A nanobody against a helical surface of a DUF5615 protein

The site on this bacterial DUF5615 domain-containing protein posed a problem of mixed chemistry. Its largely helical surface placed leucine and isoleucine side chains, which are favorably buried, beside charged groups, which are costly to remove from water. A binder had to accommodate both.

Target sequence: MKLLLDQGLPRSTAILLRELGIDTIHIGEIGLSEAEDTEIIKMAREEGRVVVTLDADFHTLLALDEATFPSVIRIRIERLRAPALTELLLKVIDECEEELQQGAAVTIEPSRIRIRRLPLLPDV

Starting nanobody: QLQLVESGGGLVQAGGSMRLSCAASGSISNSIMGWHRQAPGKQRELVAAIFDSVARYDDSVKGRFTISRDNTKNTVYLQMNSLKVEDTAVYYCARVSVSNLNKKYWGQGTQVTVSS

A model of the two together, with the target as the first chain:
Amino acid sequence: MKLLLDQGLPRSTAILLRELGIDTIHIGEIGLSEAEDTEIIKMAREEGRVVVTLDADFHTLLALDEATFPSVIRIRIERLRAPALTELLLKVIDECEEELQQGAAVTIEPSRIRIRRLPLLPDV
Amino acid sequence: QLQLVESGGGLVQAGGSMRLSCAASGSISNSIMGWHRQAPGKQRELVAAIFDSVARYDDSVKGRFTISRDNTKNTVYLQMNSLKVEDTAVYYCARVSVSNLNKKYWGQGTQVTVSS
């Protein structure tokens, strides 16, 4: 499984995940920190990366296009430091790997993980 | 300067078990600890890694190898069971501190040889 961390997440989380054997890049590491969300989605789809983000914009863009990929993980837990975020993502990967590989929008809240298979339908 | 010293390698029959140890000269409690291996003519590859209580394994060793750590002894272990000839390699201990991601430390390696 390959991850792409959006600009709002700590760059150090990508380093920690790589040391744990997960192919992870942070958007700032490849010089795309000012790229539009549509460019990030295109690159993630082409490389088979799951996008990890703090905001709702990726879910919205995927729904508008009725896209089946890339999978997205949206983190809705405030003030996570890089070690805690790393542990959270390890748990999410272990629990949701099959869905993330088949195309899913996953939302992580303090008390639950919400999983929706792609494509996201307009009438949701 | 943090030092890592591997021990416990040697010759073992296929199907056998071996435990590797990696002693650190300083604290490992705030670190990712990992075991890598390099077989002759191949690239060094991650075998197992541990952060706090969470361990990850390469698919080739999953179910056979167990990484663990003892923070009071500043030591990380690799228990290797059901060893195969293809597990033959030099095994390296590695450490990355979460507080200083610019520094990655390596041991000198310990040879593991699995004979049929």

All structures were computed, and the effect of each substitution was deduced from a model's assessment of the interface, with nothing measured. Residues are numbered sequentially along each chain, without an antibody numbering scheme.

In the starting model, nanobody I32 in CDR1 lay against target L16, E19 and L20. CDR2 reached target L20, I22, E87, L90 and D94, while CDR3 met target S12, I15, L16, E19 and P83. Each variant was made from, and compared with, the best design up to that point, called the working design.

1. A49V, in CDR2, ranked lower than the starting design. Both alanine and valine rested on target L20, but in the variant, nanobody R56 gained a hydrogen bond to the backbone of that leucine and lost contact with target L90. The added bulk may have disturbed neighboring packing, and alanine was retained.

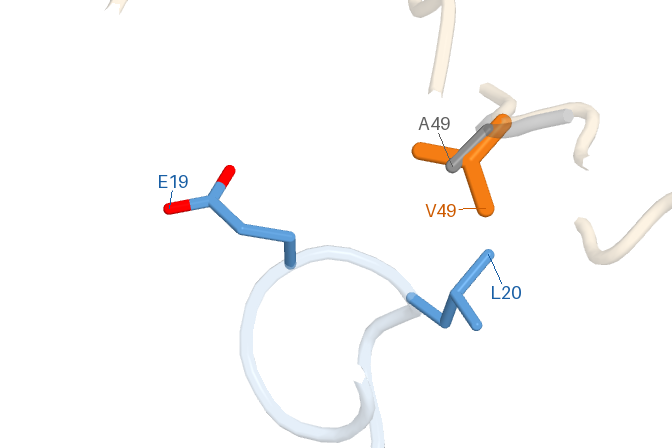
A49V beside target E19 and L20, with the old side chain gray, the new one orange and target residues blue. The close-ups each come from a single predicted structure, whose polar contacts are dashed; the text goes by what most predictions agree on, which may be fewer bonds.

2. F51R and D52E in CDR2, together with K104R in CDR3, made predicted binding far weaker. F51 had touched target L20 and E87, D52 had sat near the like-charged E87, and K104 had formed a salt bridge with target E19. The variant could not be placed reliably. Bringing a charge toward L20 was one plausible cost, although no substitution was isolated.

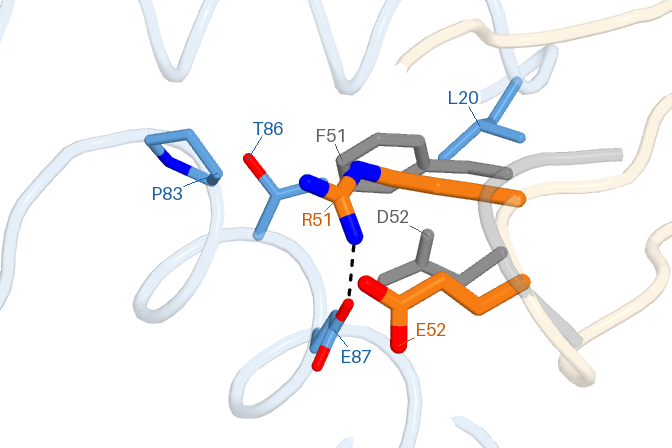
F51R and D52E with target L20, P83, T86 and E87.

3. With I32Y in CDR1, predicted affinity decreased sharply. Isoleucine had fitted against target L16, E19 and L20, whereas the tyrosine variant gave no dependable binding geometry. A broad phenolic ring probably did not suit the space occupied by the branched hydrocarbon.

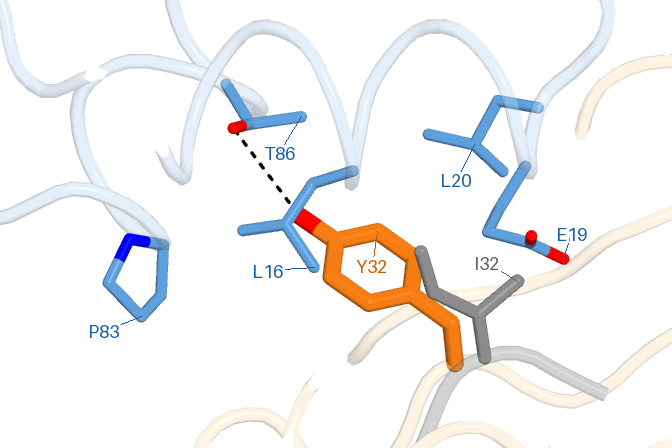
I32Y among target L16, E19, L20, P83 and T86.

4. The predicted effect of R56L in CDR2 was strongly negative. Arginine had lain along target I22 and L90 while pairing its charge with target D94. Leucine offered a nonpolar surface without that reach or charge, which may explain why the complex became uncertain.

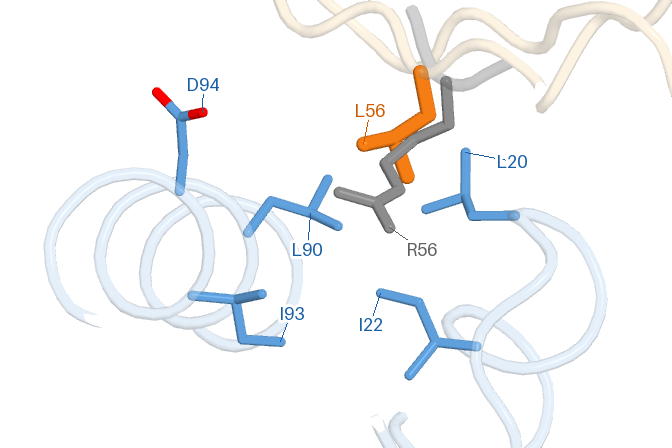
R56L with target L20, I22, L90, I93 and D94.

5. A variant combining I32V in CDR1 with I50P and F51V in CDR2 ranked far lower. All three original residues had met target L20, I50 only marginally, and no trustworthy arrangement emerged for their replacements. The valines may have left gaps, or proline may have distorted the backbone.

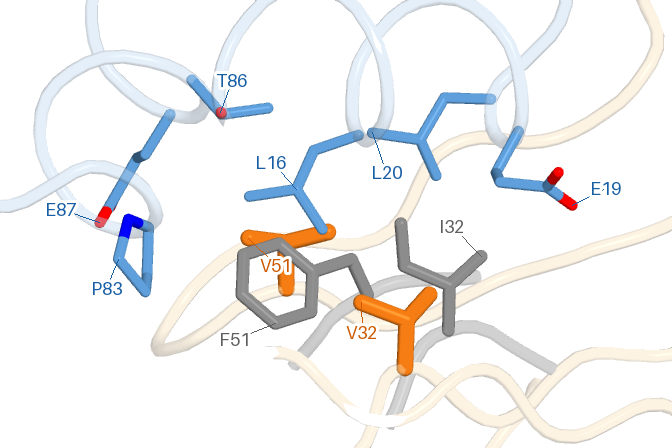
F51V and I32V near target L16, E19, L20 and E87.

6. Predicted binding was much weaker with I32K, A49Y and K104Y, one substitution in each CDR. The set put a charge and a large ring where nonpolar residues had covered target L20, and removed the lysine that paired with target E19. Any of these could have contributed, since the new contacts could not be assigned.

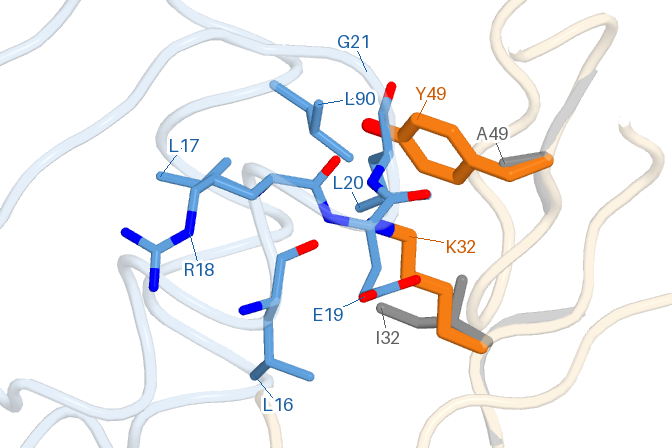
I32K and A49Y, laid onto the earlier design's pose, near target L16, E19, L20 and L90.

7. With F51L in CDR2, predicted affinity increased. Leucine preserved the contacts that phenylalanine had made with target L20 and E87 and also reached T86. A smaller, nonplanar side chain apparently settled more readily into this part of the surface. The variant became the working design.

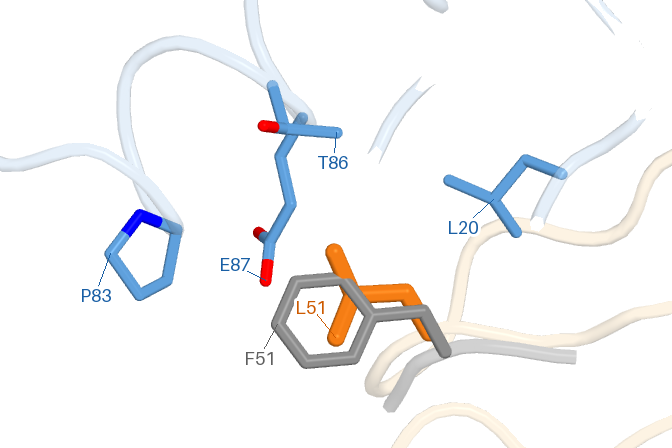
F51L with target L20, P83, T86 and E87.

8. V54L, also in CDR2, made predicted binding stronger. Valine had touched only target L90, but leucine extended to E87 and K91 as well. Glutamate and lysine carry methylene groups behind their charged tips, and the longer side chain probably used these as additional nonpolar surface. L54 was carried forward with L51.

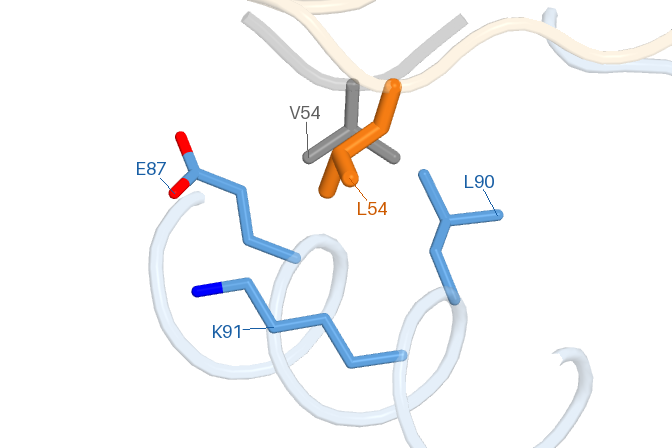
V54L beside target E87, L90 and K91.

9. Together, A49S and I50V in CDR2 and V96Y in CDR3 had a large negative predicted effect. A49 had contacted target L20, I50 had grazed it, and V96 had rested against target E19. The variant's orientation was uncertain, so polarity near L20 and crowding near E19 remained only possible explanations.

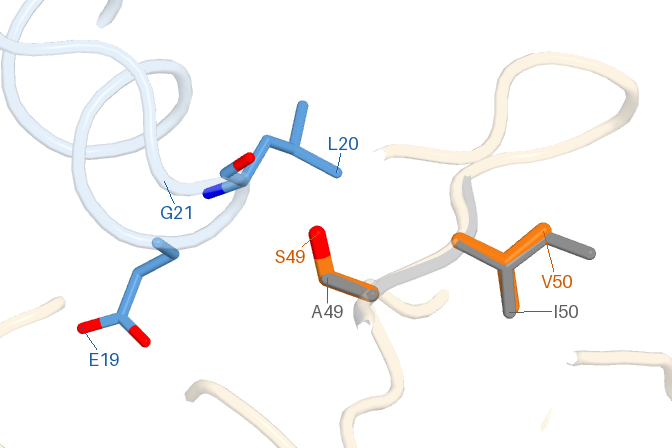
A49S and I50V, superimposed on the earlier design's pose, with target E19, L20 and G21.

10. A49I in CDR2 ranked far lower than the working design. Alanine's contact with target L20 gave way to a complex too uncertain to interpret. Taken with the milder loss for valine, this suggested that the position had little room beyond a methyl group.

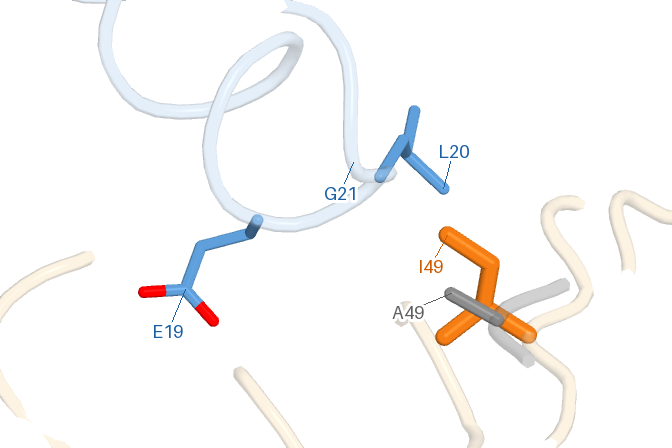
A49I next to target E19, L20 and G21.

11. L101Y in CDR3 left predicted binding essentially unchanged. Leucine had touched target S12, I15 and L16, and tyrosine kept S12 and I15 while giving up L16. This part of the interface seemed tolerant of a different shape, and the working design kept leucine.

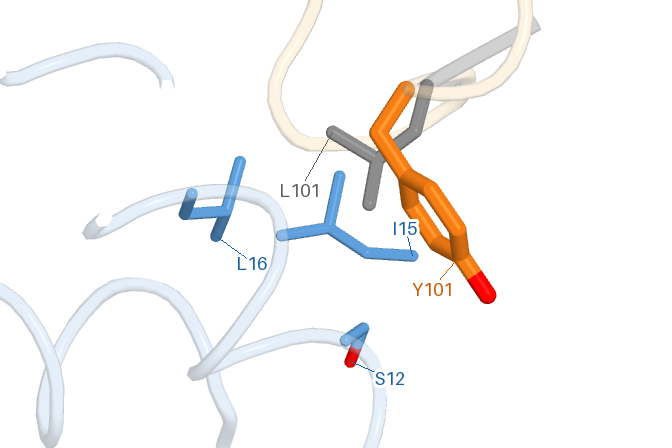
L101Y with target S12, I15 and L16.

12. The predicted effect of L51M in CDR2 was about neutral. Methionine maintained leucine's contacts with target L20, T86 and E87 and added P83. The extra contact brought no evident benefit, perhaps because a more flexible chain costs more to immobilize. Leucine stayed.

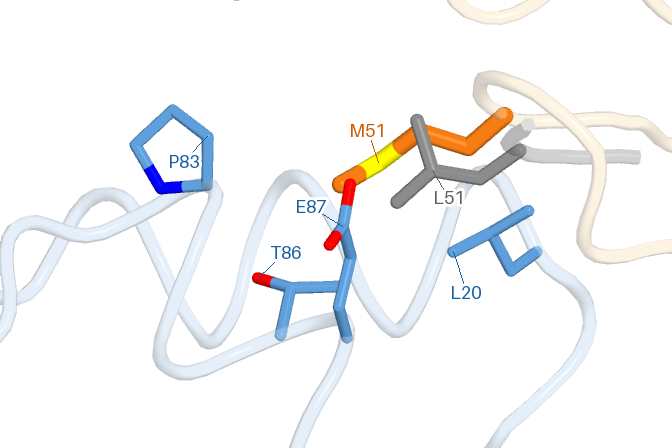
L51M among target L20, P83, T86 and E87.

13. Predicted affinity decreased greatly with I32V, L51N and K104D, spread over the three CDRs. The first two reduced the hydrocarbon available to target L20, and the third put a negative charge where lysine had paired with target E19. No reliable complex was obtained, and poorer packing could not be separated from charge repulsion.

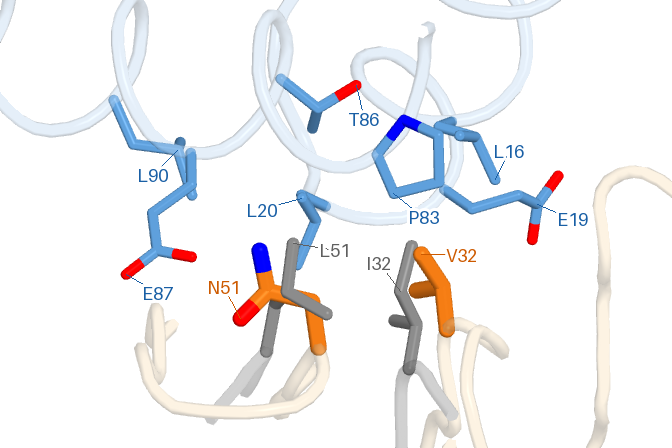
I32V and L51N near target L16, E19, L20, T86 and E87.

14. I32W in CDR1 gave much weaker predicted binding. Isoleucine's fit against target L16, E19 and L20 had no credible counterpart in the variant. As with tyrosine, the aromatic side chain was probably too large or the wrong shape, despite its ample nonpolar area.

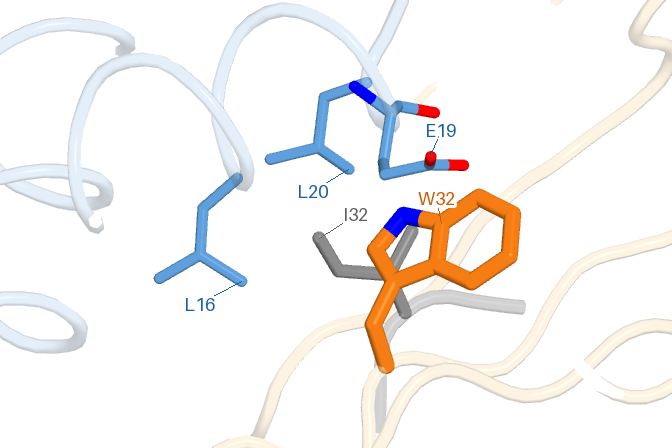
I32W beside target L16, E19 and L20.

15. I32T, at the same position, ranked far lower. Threonine is branched like isoleucine but shorter and polar, and the contacts with target L16, E19 and L20 could no longer be modelled with assurance. Together with the aromatic variants, this implied a need for both suitable size and nonpolar character.

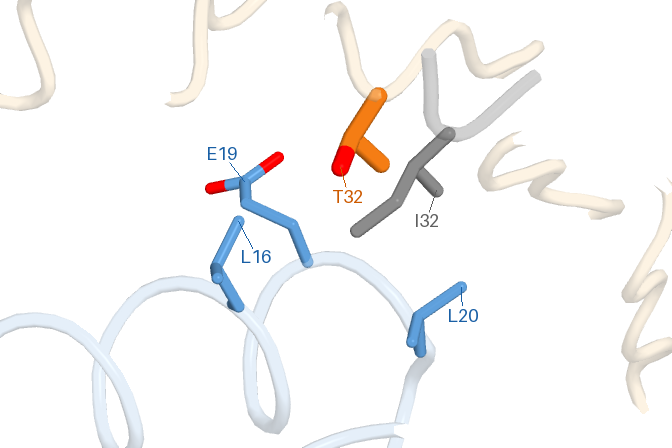
I32T with target L16, E19 and L20.

16. Predicted affinity decreased with L51Y in CDR2. Tyrosine still met target L20 and E87 but lost T86, returning to the pattern of the original phenylalanine. That agreement supported a preference for leucine or methionine over a flat ring.

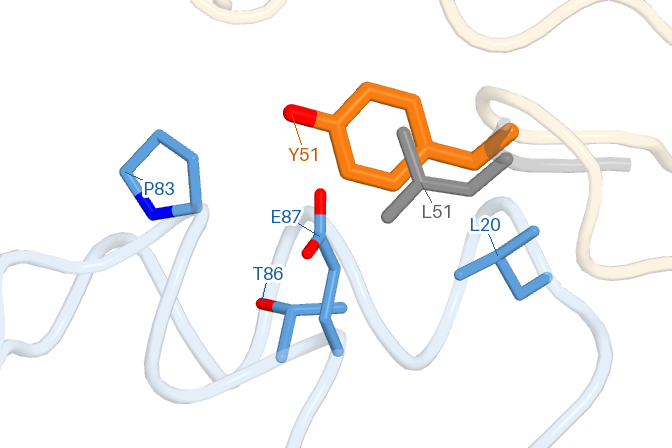
L51Y near target L20, P83, T86 and E87.

17. V96H in CDR3 had a negative predicted effect. Histidine kept valine's contact with target E19 and added a hydrogen bond to it, so the contacts alone did not explain the loss. The new bond may not have repaid the cost of removing water from the polar groups.

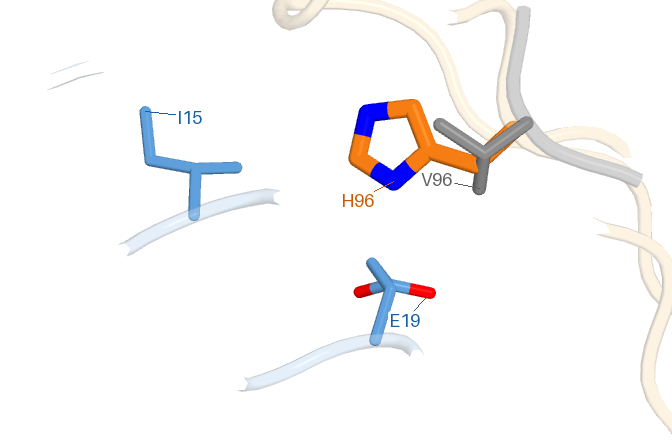
V96H beside target I15 and E19.

18. S29I in CDR1, combined with S99Y and L101A in CDR3, ranked higher. Y99 lay against target P83, whereas serine had made no steady contact. A101 retained target I15 and L16 but lost S12, and position 29 had no consistent target partner before or after. Aromatic rings often associate favorably with proline, making Y99 a plausible contributor, though its effect was not isolated. All three substitutions entered the working design.

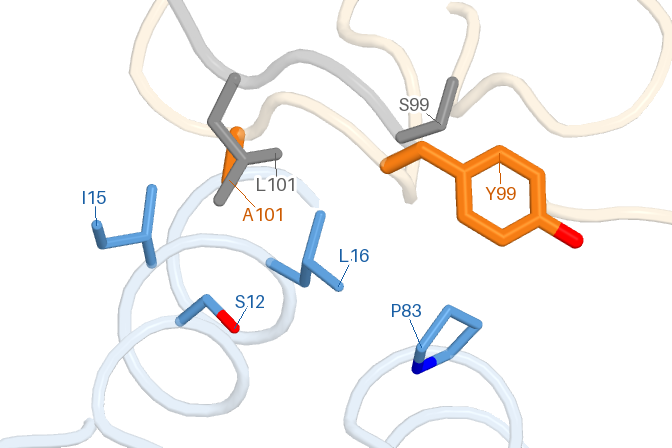
L101A and S99Y with target S12, I15, L16 and P83.

19. V96A, V98N and N102G, all in CDR3, made predicted binding far weaker. A96 still touched target E19, and G102, like the asparagine before it, only brushed target I15. N98 kept target P83 but lost valine's contact with L16. Elsewhere, nanobody A101 gained target S12 and nanobody R56 lost its packing against target L20. Reduced cover of the two leucines or a more flexible loop may have been responsible, and the set was not retained.

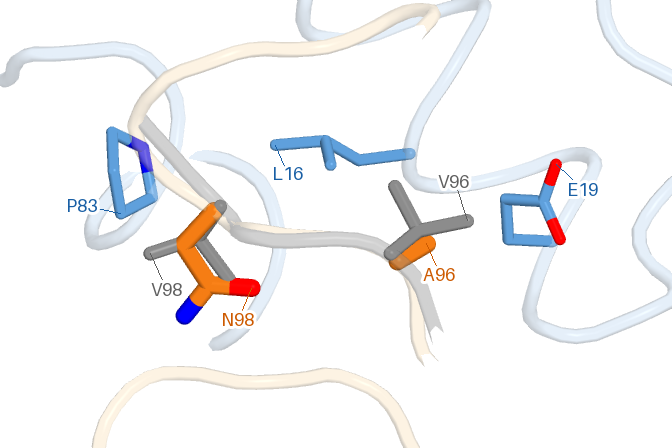
V98N and V96A with target L16, E19 and P83.

The best design overall was variant 18, which carried S29I, F51L, V54L, S99Y and L101A. It ranked far higher than the starting nanobody, and its interface was predicted with confidence.

Final nanobody: QLQLVESGGGLVQAGGSMRLSCAASGSIINSIMGWHRQAPGKQRELVAAILDSLARYDDSVKGRFTISRDNTKNTVYLQMNSLKVEDTAVYYCARVSVYNANKKYWGQGTQVTVSS

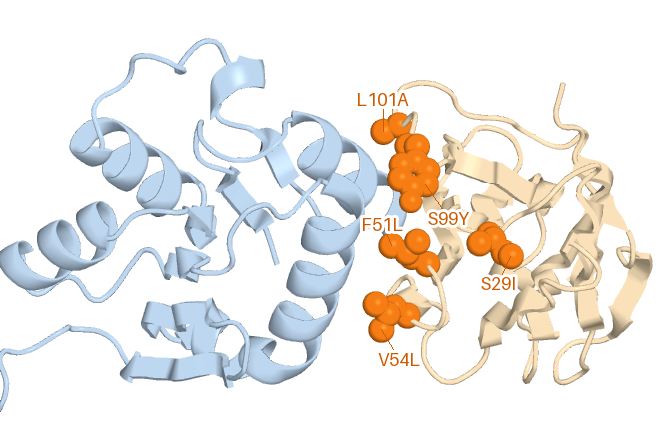
The whole final complex, with the target pale blue, the nanobody pale orange and side chains that differ from the start as orange spheres.

The predictions favored a binder that covered target L16 and L20 with closely fitted nonpolar side chains: isoleucine at nanobody position 32, alanine at 49, leucine or methionine at 51, and probably valine at 98. The contact between nanobody L51 and target T86 was absent from the final model, so it may not be essential. Leucine at 54 extended the cover around target L90. Position 101 was more permissive, and tyrosine at 99, against target P83, belonged to a favorable combination.

Around this nonpolar center, the favored design kept R56 paired with target D94 and K104 paired with target E19, although only the arginine was tested alone. The predictions argued against aromatic or polar residues at 32, added bulk at 49, aromatic rings at 51, leucine at 56 and histidine in place of valine at 96. On this surface, a well-fitted hydrocarbon side chain appeared to be worth more than an added hydrogen bond.